A tryptophan set among tyrosines and lysines marks the site at which an antibody Fv meets its target, a bacterial antitoxin of the YwqK toxin-antitoxin family. Every structure and outcome here is a computer model's view of that interface, and none is a laboratory measurement.

The target sequence is: MRYTFLMAISLLGAGCSHNDLSEEFNEESSEFVSLNQLQNRGIDGYYVLETDSPYNGEVIDYYENNQIKYRVQIESGFKEGLWISWHQNGQKKNEGNYSNGAKDGLWSHWYKNGNKSNERNWNKGKPHGSVIEWYGNGQRYLEQNFKNGKYDGVFIRWHENGQMMSKVKYQNDQIVEGSENYWNSKGESVDSAAKAIF

The starting Fv is: VH: QVQLQQSGPEVVKPGASVKMSCKASGYAFSDDDMHWVRQKPGQGLDWIGYIDFDLGKADYDEKFKGKATLTSDTSTSTAYMELSSLRSEDTAVYYCARRGSFFGFGWLFEYWGQGTLVTVSS VL: DIVMTQSPDSLAVSLGERVTMNCKSSQSLYDKKNKVNLLAWYQQKPGQSPKLLIYWASRRASGVPDRFSGSGSGTDFTLTISSVQAEDVAVYYCQQVKKGVTFGGGTKLEIK

This is the structural model for those sequences.
């Protein structure tokens, strides 16, 4: 299968042209309901109000200016698969995957100007792997590393001018002794995080 | 390290409303939900409801519908609960709480805020 | 709705004694899909927030001492402390998560 619709590339659901070439898409029943018709019942996830079955279908929401806010599938009551959301100006806001209601794999986030703001890696709802954040100007701001929800690996911060501010190594949520290094915005080594801010 | 920091105690008169906050820090703000639990003085725990941060969707236990309103602000990783039409029996500690890494099912609360005491004095 | 009943309401024991407390649900908490009992136990020490002790009836949460154990299935569940320590003074709550969330009324543990 071509995933079909790579036409889905940028677009899922209603509003697609039904034209001939995508007859495979001519009734893509992207079933969705408004948020107020759903209720989360806990262990079995979301239901359509007054039904006995977990919801299966899409959830879409919009800003007041009719710009799409987000879309995601619900399978057997839980968020599943691709999540995409947008800023009110139409620029992509964040994107990633859910697995059985939990964030899983790489999640990417962007500022309203289209520059990336962070990337986060998840293992079934726990941070696992790297987290990288950027200033709005595109310079790196932060790098953290996790193993199943605990700091594990380097923890780096940068000044907005691109100069490193701190580098600390963690193991199982604990700072590795002797691993702390700090620099002020002029690139001069300092002996504490408080002095590094300047 | 996951932390949930709640707003300070409130003393209000009957009939008033109060809005309290719960700010998540660490990786807890990356979860999609926040739960709220009431504990009246000397009594047990009552689940109030929850809000899904990504969807902006709140769901309530039946006895709190119309009493509690849950909202969130993802830009500050903060959840809010407003209690309306307060009476003396609403005097309680109100906790925010979050699921741990136990999957997207089962509302088991691994992380708890310190609680917000609301006192309704006549 | 599922009603959760805990017993006893309170108990006082000497340090080092074995303690059991019970939690009964009005409906079975066994979940066939996930093959677990949808019950948890919480400890609340004086002046503190609740702390998760046991999930899925018998699994200890991270950092919980080995002296705490949970057992039972269906409608009848037990929390056991094999050798009570001074820091175990608390109220213990069970919680069902099969239909929404309901907590039991609690069992207060004191040291004689």
């Amino acid at each position: 299968m071509r995933y079909t619709f790579l036409m889905a590339i940028s677009l899922l659901g209603a509003g697609c042209s039904h034209n001939d070439l995508s007859e495979e898409f001519n009734e893509e029943s992207s079933e969705f309901v408004s948020l107020n018709q759903l209720q989360n019942r806990g262990i079995d996830g979301y239901y359509v109000l007054e039904t006995d079955s977990p919801y299966n279908g899409e959830v879409i929401d919009y800003y007041e200016n009719n710009q799409i806010k987000y879309r995601v599938q619900i399978e057997s009551g839980f968020k599943e698969g691709l999540w995409i959301s947008w800023h009110q100006n139409g620029q992509k806001k964040n994107e990633g995957n859910y697995s059985n209601g939990a964030k899983d794999g790489l999640w990417s986030h962007w500022y309203k100007n289209g520059n990336k703001s962070n990337e986060r890696n998840w293992n079934k709802g726990k941070p696992h792997g790297s987290v990288i954040e950027w200033y709005g100007n595109g310079q790196r701001y932060l790098e953290q590393n996790f193993k199943n929800g605990k700091y594990d690996g380097v923890f780096i911060r940068w000044h907005e001018n691109g100069q490193m501010m701190s580098k600390v190594k963690y193991q199982n949520d604990q700072i590795v002794e002797g691993s702390e290094n700090y620099w002020n915005s002029k690139g001069e080594s300092v002996d504490s995080a408080a002095k590094a801010i300047f | 390290q996951v932390q949930l920091q709640q707003s300070g105690p409130e003393v209000v008169k009957p009939g008033a409303s109060v809005k309290m906050s719960c700010k998540a820090s660490g990786y807890a703000f990356s979860d999609d939900d926040m739960h709220w639990v009431r504990q009246k003085p000397g009594q047990g725990l009552d689940w109030i409801g929850y809000i899904d941060f990504d969807l902006g969707k709140a769901d309530y236990d039946e006895k709190f519908k119309g009493k509690a309103t849950l909202t969130s602000d993802t830009s500050t990783s903060t959840a809010y609960m407003e209690l309306s039409s307060l009476r003396s029996e609403d005097t309680a500690v109100y906790y925010c709480a979050r699921r741990g890494s136990f999957f997207g099912f089962g509302w088991l609360f691994e992380y708890w805020g310190q609680g917000t005491l609301v006192t309704v004095s006549s | 709705d599922i009603v959760m009943t805990q017993s006893p309401d309170s108990l006082a024991v000497s340090l080092g004694e074995r303690v059991t407390m019970n939690c009964k649900s009005s409906q079975s908490l066994y979940d066939k899909k996930n093959k677990v009992n949808l019950l948890a136990w919480y400890q609340q020490k004086p002046g503190q927030s609740p702390k998760l002790l046991i999930y899925w009836a018998s699994r200890r949460a991270s950092g919980v001492p080995d002296r705490f154990s949970g057992s039972g299935s269906g409608t009848d569940f037990t929390l056991t402390i094999s050798s009570v320590q001074a820091e175990d003074v608390a109220v213990y709550y069970c919680q069902q998560v099969k239909k929404g969330v309901t907590f039991g009324g609690g069992t207060k543990l004191e040291i004689k």

Antibody residues carry H: or L: for the heavy or light chain and are numbered sequentially along each. Target residues have no prefix. Each variant is built on, and compared with, the best design so far, called the incumbent.

The first variant, H:F105V, shrinks a CDR-H3 phenylalanine that grazes I43. The mutation is predicted to leave binding essentially unchanged. Valine grazes I43 too, and H:F103 gains contact with G125, so the ring seems to contribute little in this pose. The starting design remains the incumbent.

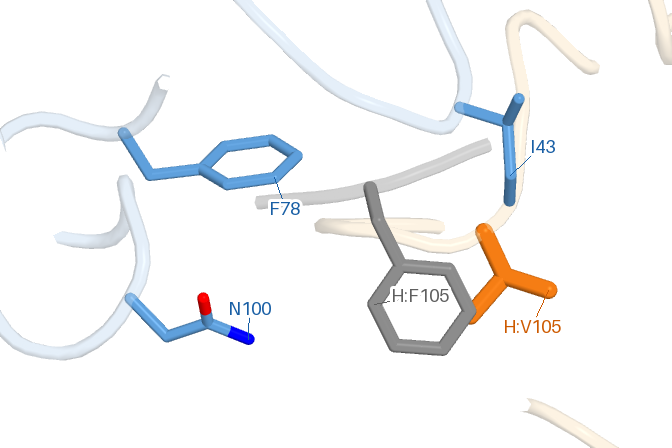
H:F105V is shown near I43, F78 and N100, with the old side chain gray, the new one orange and target residues blue. Dashes in these pictures mark polar contacts in a single prediction; the text goes by what most predictions agree on, which may be fewer bonds.

The next combines H:S101D, H:G104Y and L:V97T. The serine hydrogen-bonds to K126, the glycine has no steady contact, and the valine brushes I43. This variant is predicted to bind worse and is dropped. The aspartate only skims G125, K126 and P127, the tyrosine skims N100, A102 and K124, and the threonine still brushes I43. Losing the serine's hydrogen bond is a plausible cost.

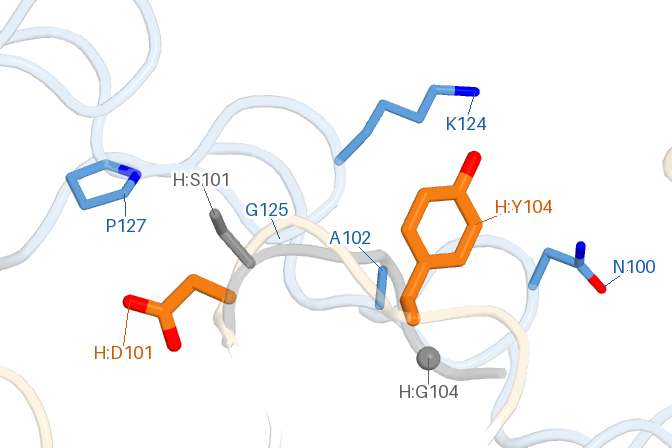
H:S101D and H:G104Y appear with A102, K124, G125 and P127, the old binder laid onto the new pose.

H:D54L, H:K57F and H:G106L come together. In CDR-H2, H:D54 rests against W83, hydrogen-bonds to Y98 and forms a salt bridge with K103, while H:K57 touches L35 and bonds to the L38 backbone. H:G106 grazes I43. The model says the set greatly weakens the interface, so the incumbent stands. No reliable placement emerges, perhaps because hydrocarbon side chains cannot replace those polar bonds.

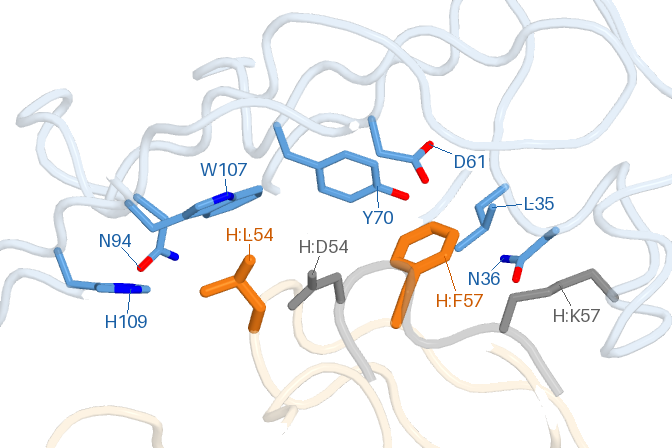
H:D54L and H:K57F are shown with L35, D61 and Y70.

Another variant, H:D32L with H:D54K and H:F105V, alters the same K103 partner, an aspartate lying loosely near K103, and the ring beside I43. By prediction it probably binds far less strongly, and it is discarded. Its docking is uncertain. H:F105V is harmless alone, which points to the other mutations, particularly a lysine likely to repel K103.

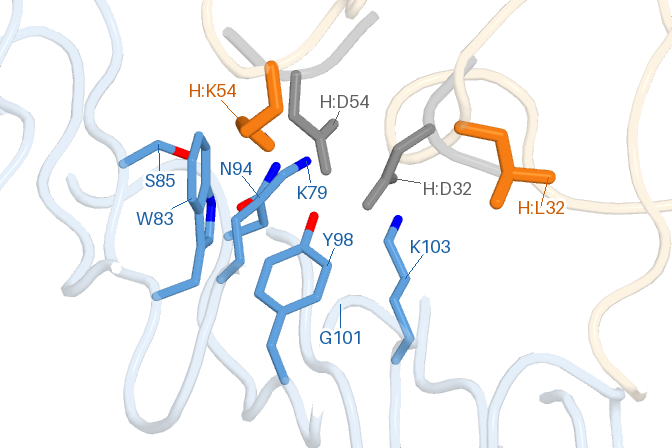
H:D54K and H:D32L appear with W83, Y98 and K103, the variant laid onto the earlier pose.

H:F29W, H:D52L and H:L55E follow. H:F29 brushes R120, and H:D52 hydrogen-bonds to Y46 and pairs with K79. H:L55 nestles among Y46, Y70, K79 and W83, its backbone bonded to Y70. The mutations are predicted to weaken binding severely and are not kept. The pose shifts, with the tryptophan skimming W122 and P127 and the new leucine skimming L35 and Y46. The glutamate takes over the K79 salt bridge, but the hydrogen bonds of H:Y50, H:K57 and H:D59 disappear. Moving the charge along the loop seems to disturb its whole register.

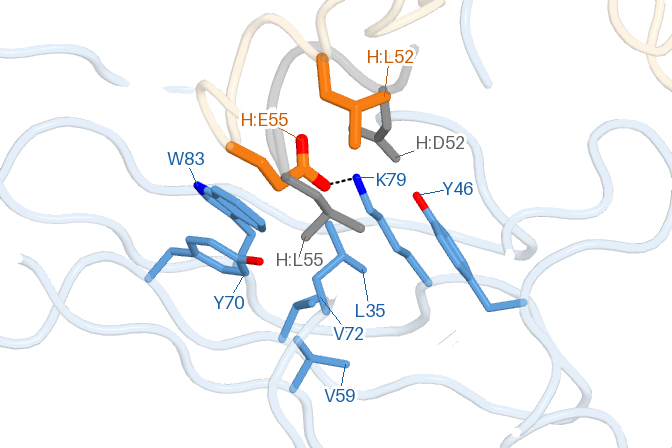
H:L55E and H:D52L are shown among Y46, Y70, K79 and W83.

H:F102G, H:G104F and H:L108P change CDR-H3 residues that have no steady target contact. The variant binds much worse in the model and is set aside. It finds no dependable pose, which lost contacts cannot explain. Relocating a glycine and adding a proline may reshape the loop.

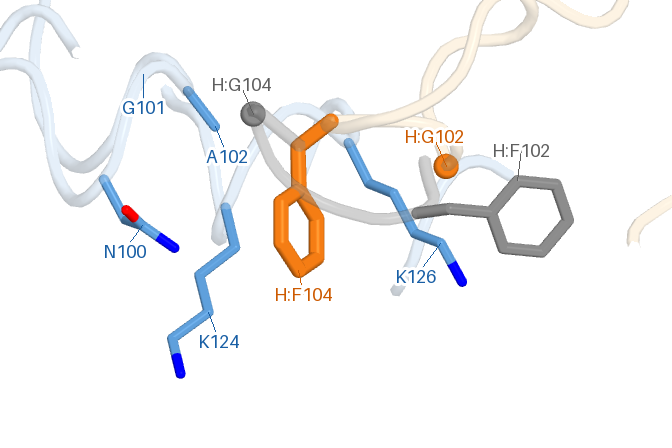
H:G104F and H:F102G are shown near A102, K124 and K126.

In the variant with H:S30I, H:D59L and H:W107D, all the original residues touch the target. H:S30 meets W122, H:D59 lies against Q39 and bonds to the N40 backbone, and H:W107 covers N40, R41 and G42. The model says the interface is greatly weakened, and the incumbent stays. The docking is unresolved, possibly because the strand around N40 loses both a hydrogen-bond acceptor and its aromatic cover.

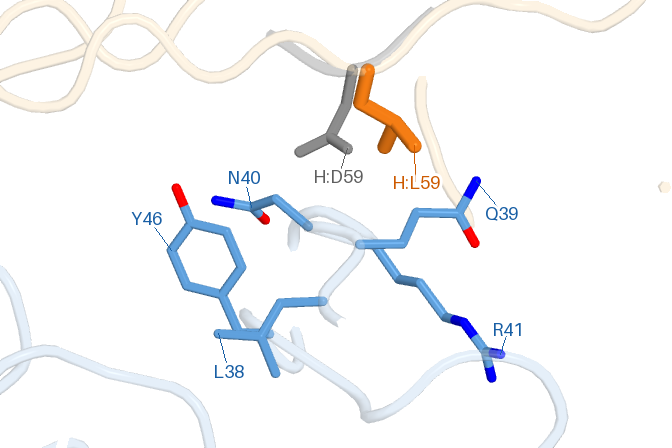
H:D59L appears with Q39, N40 and R41, the variant laid onto the earlier pose.

H:F29Y, H:D52I and H:D59S replace the ring near R120 and the aspartates that engage Y46, K79 and N40. The computed verdict is that this variant probably binds far less strongly, so it is rejected. No trustworthy pose is found. The missing carboxylates are the likelier cause, though neither is tested alone.

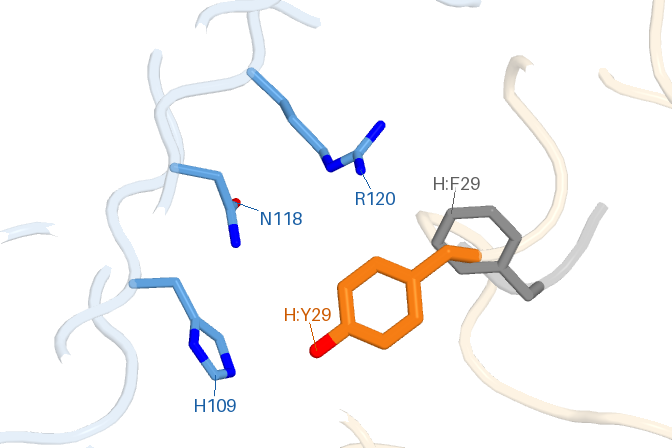
H:F29Y is shown with H109, N118 and R120.

H:A28F and L:D31Y put aromatic rings at CDR-H1 and CDR-L1 positions with no steady contact. The pair is predicted to strengthen binding and becomes the incumbent. L:Y31 lies against I43 and D44 and hydrogen-bonds to D44. H:F28 lightly meets W122, G125 and P127, while H:S101 loosens against K126. The tyrosine plausibly helps by offering a ring to the isoleucine and a hydroxyl to the acid, but its share cannot be separated.

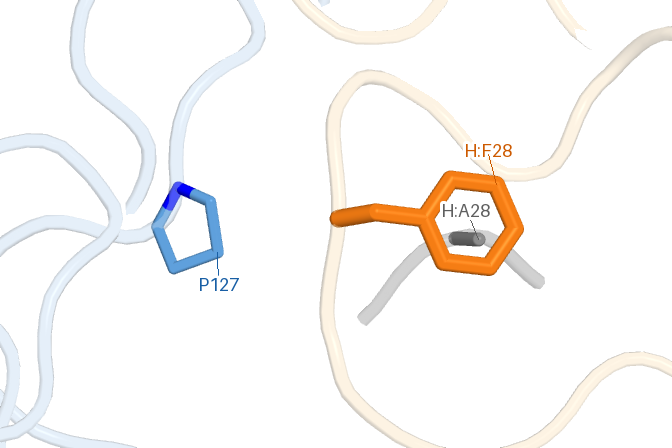
H:A28F is shown beside P127.

H:D33G removes a CDR-H1 side chain that also lacks steady contact. The variant is predicted to bind better and is carried forward. Glycine makes no steady contact either, but the pose shifts, so that H:Y27 touches G149 and bonds to its backbone, and H:S30 meets A102. The benefit appears indirect, perhaps from letting the loop settle differently.

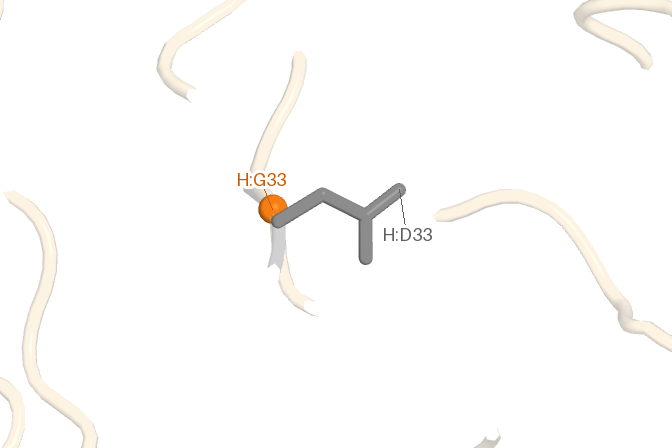
H:D33G is shown, with no target residue close enough to draw.

Next come H:L108P, L:Y31D and L:K98Y. The leucine has no steady contact, the tyrosine engages I43 and D44, and the lysine brushes I43. The model says these mutations weaken the interface sharply, and none is retained. L:D31 sits close to the like-charged D44, L:Y98 skims R41 and I43, and the proline stays clear of the target. Repulsion is a likely contributor, though the proline may also strain CDR-H3.

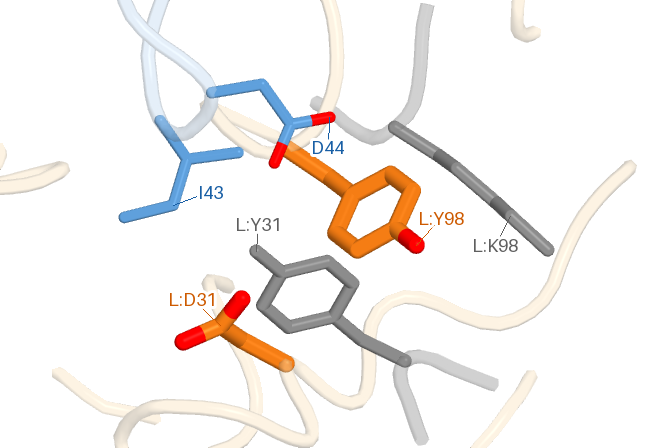
L:Y31D and L:K98Y are shown with I43 and D44.

H:Y50M and H:D59K replace a tyrosine now only brushing N40 and Y46, and the aspartate bonded to the N40 backbone. In the model, this variant probably binds far less strongly, leaving the incumbent in place. Its position on the target is indeterminate. Like leucine and serine before it, lysine offers no carboxylate to the backbone, which may be the common fault.

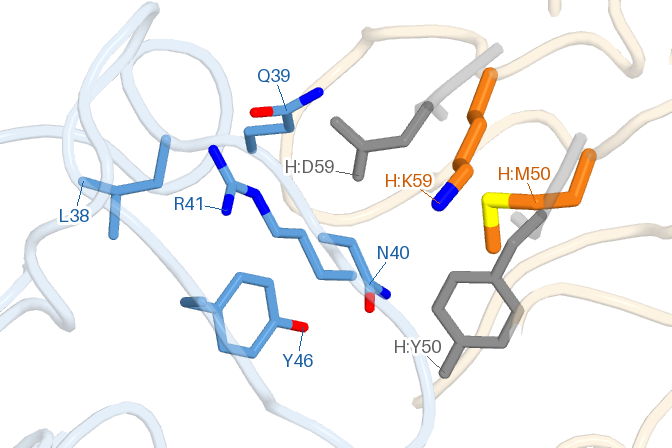
H:D59K and H:Y50M are shown with Q39, N40 and Y46.

H:F102T exchanges a ring that now grazes K126 for a small polar side chain. It is predicted to leave binding about the same and is not adopted. Threonine makes no steady contact, suggesting that this position matters little in the current pose.

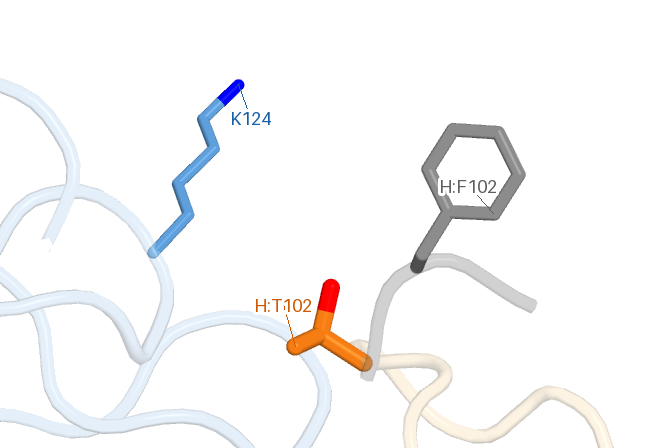
H:F102T appears near K124, the old binder laid onto the new pose.

The same H:F102T then accompanies H:D32Y and H:G104Y. H:D32 by now forms a salt bridge with K103, while H:G104 has no steady contact. This variant is predicted to bind better and becomes the incumbent. In a shifted pose, H:Y104 lies across A102, K124 and G125, H:T102 meets G149 and K150, and H:Y32 skims W122 and P127. H:F28 reaches H109 and N118, and the H:S30 backbone bonds to K103, though H:Y27 leaves G149 and H:S30 leaves A102. The gain seems cooperative, since H:F102T is neutral alone and H:G104Y also occurs in a poorer variant.

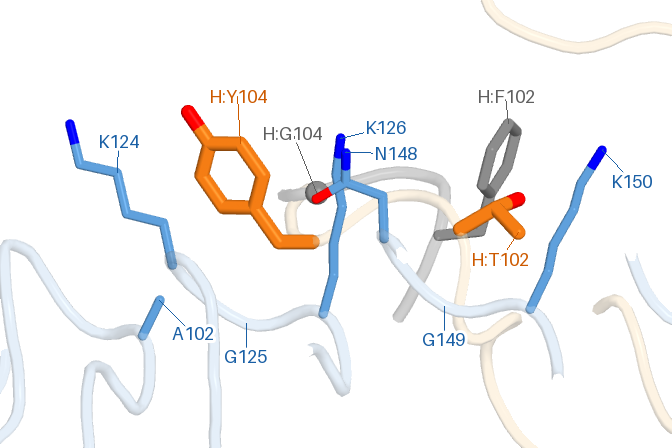
H:G104Y and H:F102T appear with A102, K124, G125, G149 and K150, the old binder laid onto the new pose.

H:D31N, H:Y104L and H:F105Y are made together. H:D31 rests against W122 and forms a salt bridge with R120, H:Y104 spans A102, K124 and G125, and H:F105 now presses on I43. The model says the interface weakens, and the incumbent holds. The asparagine keeps W122 and bonds to the G125 backbone but gives up R120. Leucine makes no steady contact, H:Y105 keeps I43, and H:F28 slides toward W122 and P127. The lost salt bridge and lost aromatic surface could both be responsible.

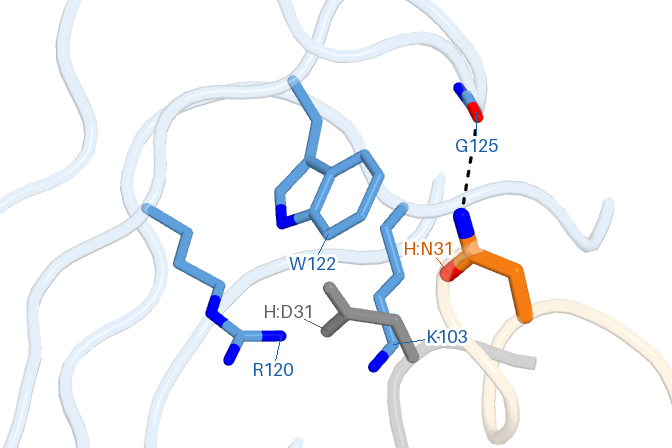
H:D31N is shown with R120, W122 and G125.

H:R99P and H:S101D alter residues bonded to the backbones of G125 and G149, respectively, with the serine also touching P127. The prediction is that this variant probably binds less strongly, and it is dropped. Proline has no steady contact, and aspartate only skims the loops. H:F28 moves toward V131 and E133, and H:D54 trades K103 for K79. Neither new side chain can donate a hydrogen bond, a likely handicap opposite backbone carbonyls.

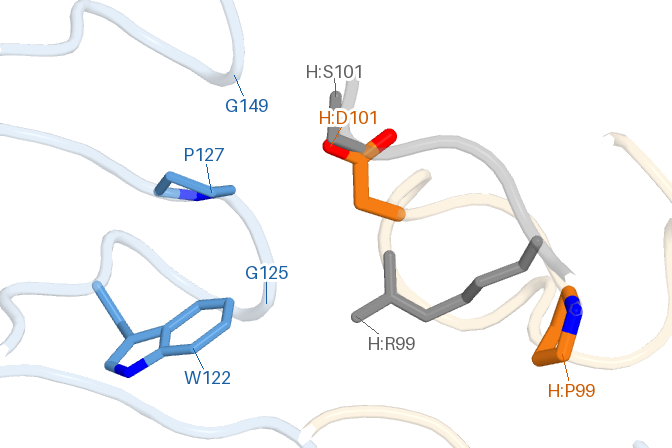
H:S101D and H:R99P are shown with G125, P127 and G149.

H:T102I replaces the threonine lying against G149 and K150. It is predicted to weaken binding and is not kept. Isoleucine touches K126 and G149 instead, and the bond between H:S30 and K103 is lost. Now that this position meets the target, a small polar side chain seems to fit better than a larger hydrophobic one.

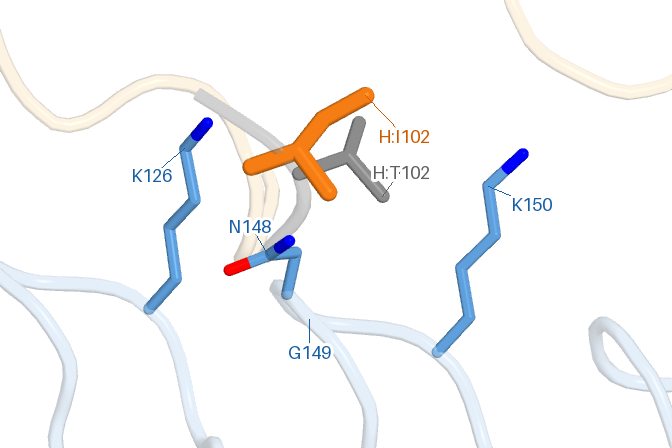
H:T102I is shown with K126, G149 and K150.

The best design overall carries H:A28F, H:D32Y, H:D33G, H:F102T, H:G104Y and L:D31Y. It is predicted to bind far better than the start, with a confidently modelled interface.

Its sequence is: VH: QVQLQQSGPEVVKPGASVKMSCKASGYFFSDYGMHWVRQKPGQGLDWIGYIDFDLGKADYDEKFKGKATLTSDTSTSTAYMELSSLRSEDTAVYYCARRGSTFYFGWLFEYWGQGTLVTVSS VL: DIVMTQSPDSLAVSLGERVTMNCKSSQSLYYKKNKVNLLAWYQQKPGQSPKLLIYWASRRASGVPDRFSGSGSGTDFTLTISSVQAEDVAVYYCQQVKKGVTFGGGTKLEIK

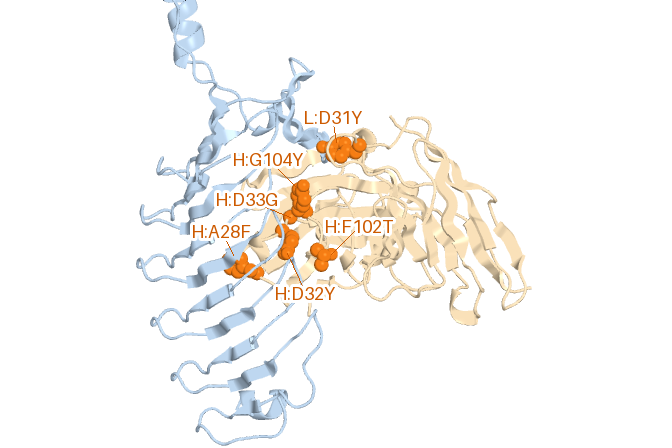
The final complex is shown with the target pale blue, the binder pale orange and the changed side chains as orange spheres.

The predictions favor a preserved CDR-H2 anchor: acids at H:D52 and H:D54 for K79 and K103, hydrophobic H:L55 among Y46, Y70 and W83, and H:K57 and H:D59 bonded to the backbone of L38 and N40. Around it, they favor an acid at H:D31 for R120 and hydrogen-bond donors at H:R99 and H:S101. Rings suit H:F28 near H109 and N118, H:Y104 over G125, H:W107 over N40 and L:Y31 against I43. They also favor glycine at heavy position 33 and, in the final pose, threonine at heavy position 102.

The predictions disfavor removing the CDR-H2 acids, placing an acid opposite D44 or at heavy position 101, and adding proline to CDR-H3. These warnings come from combined mutations, so the blame on any one residue remains an inference.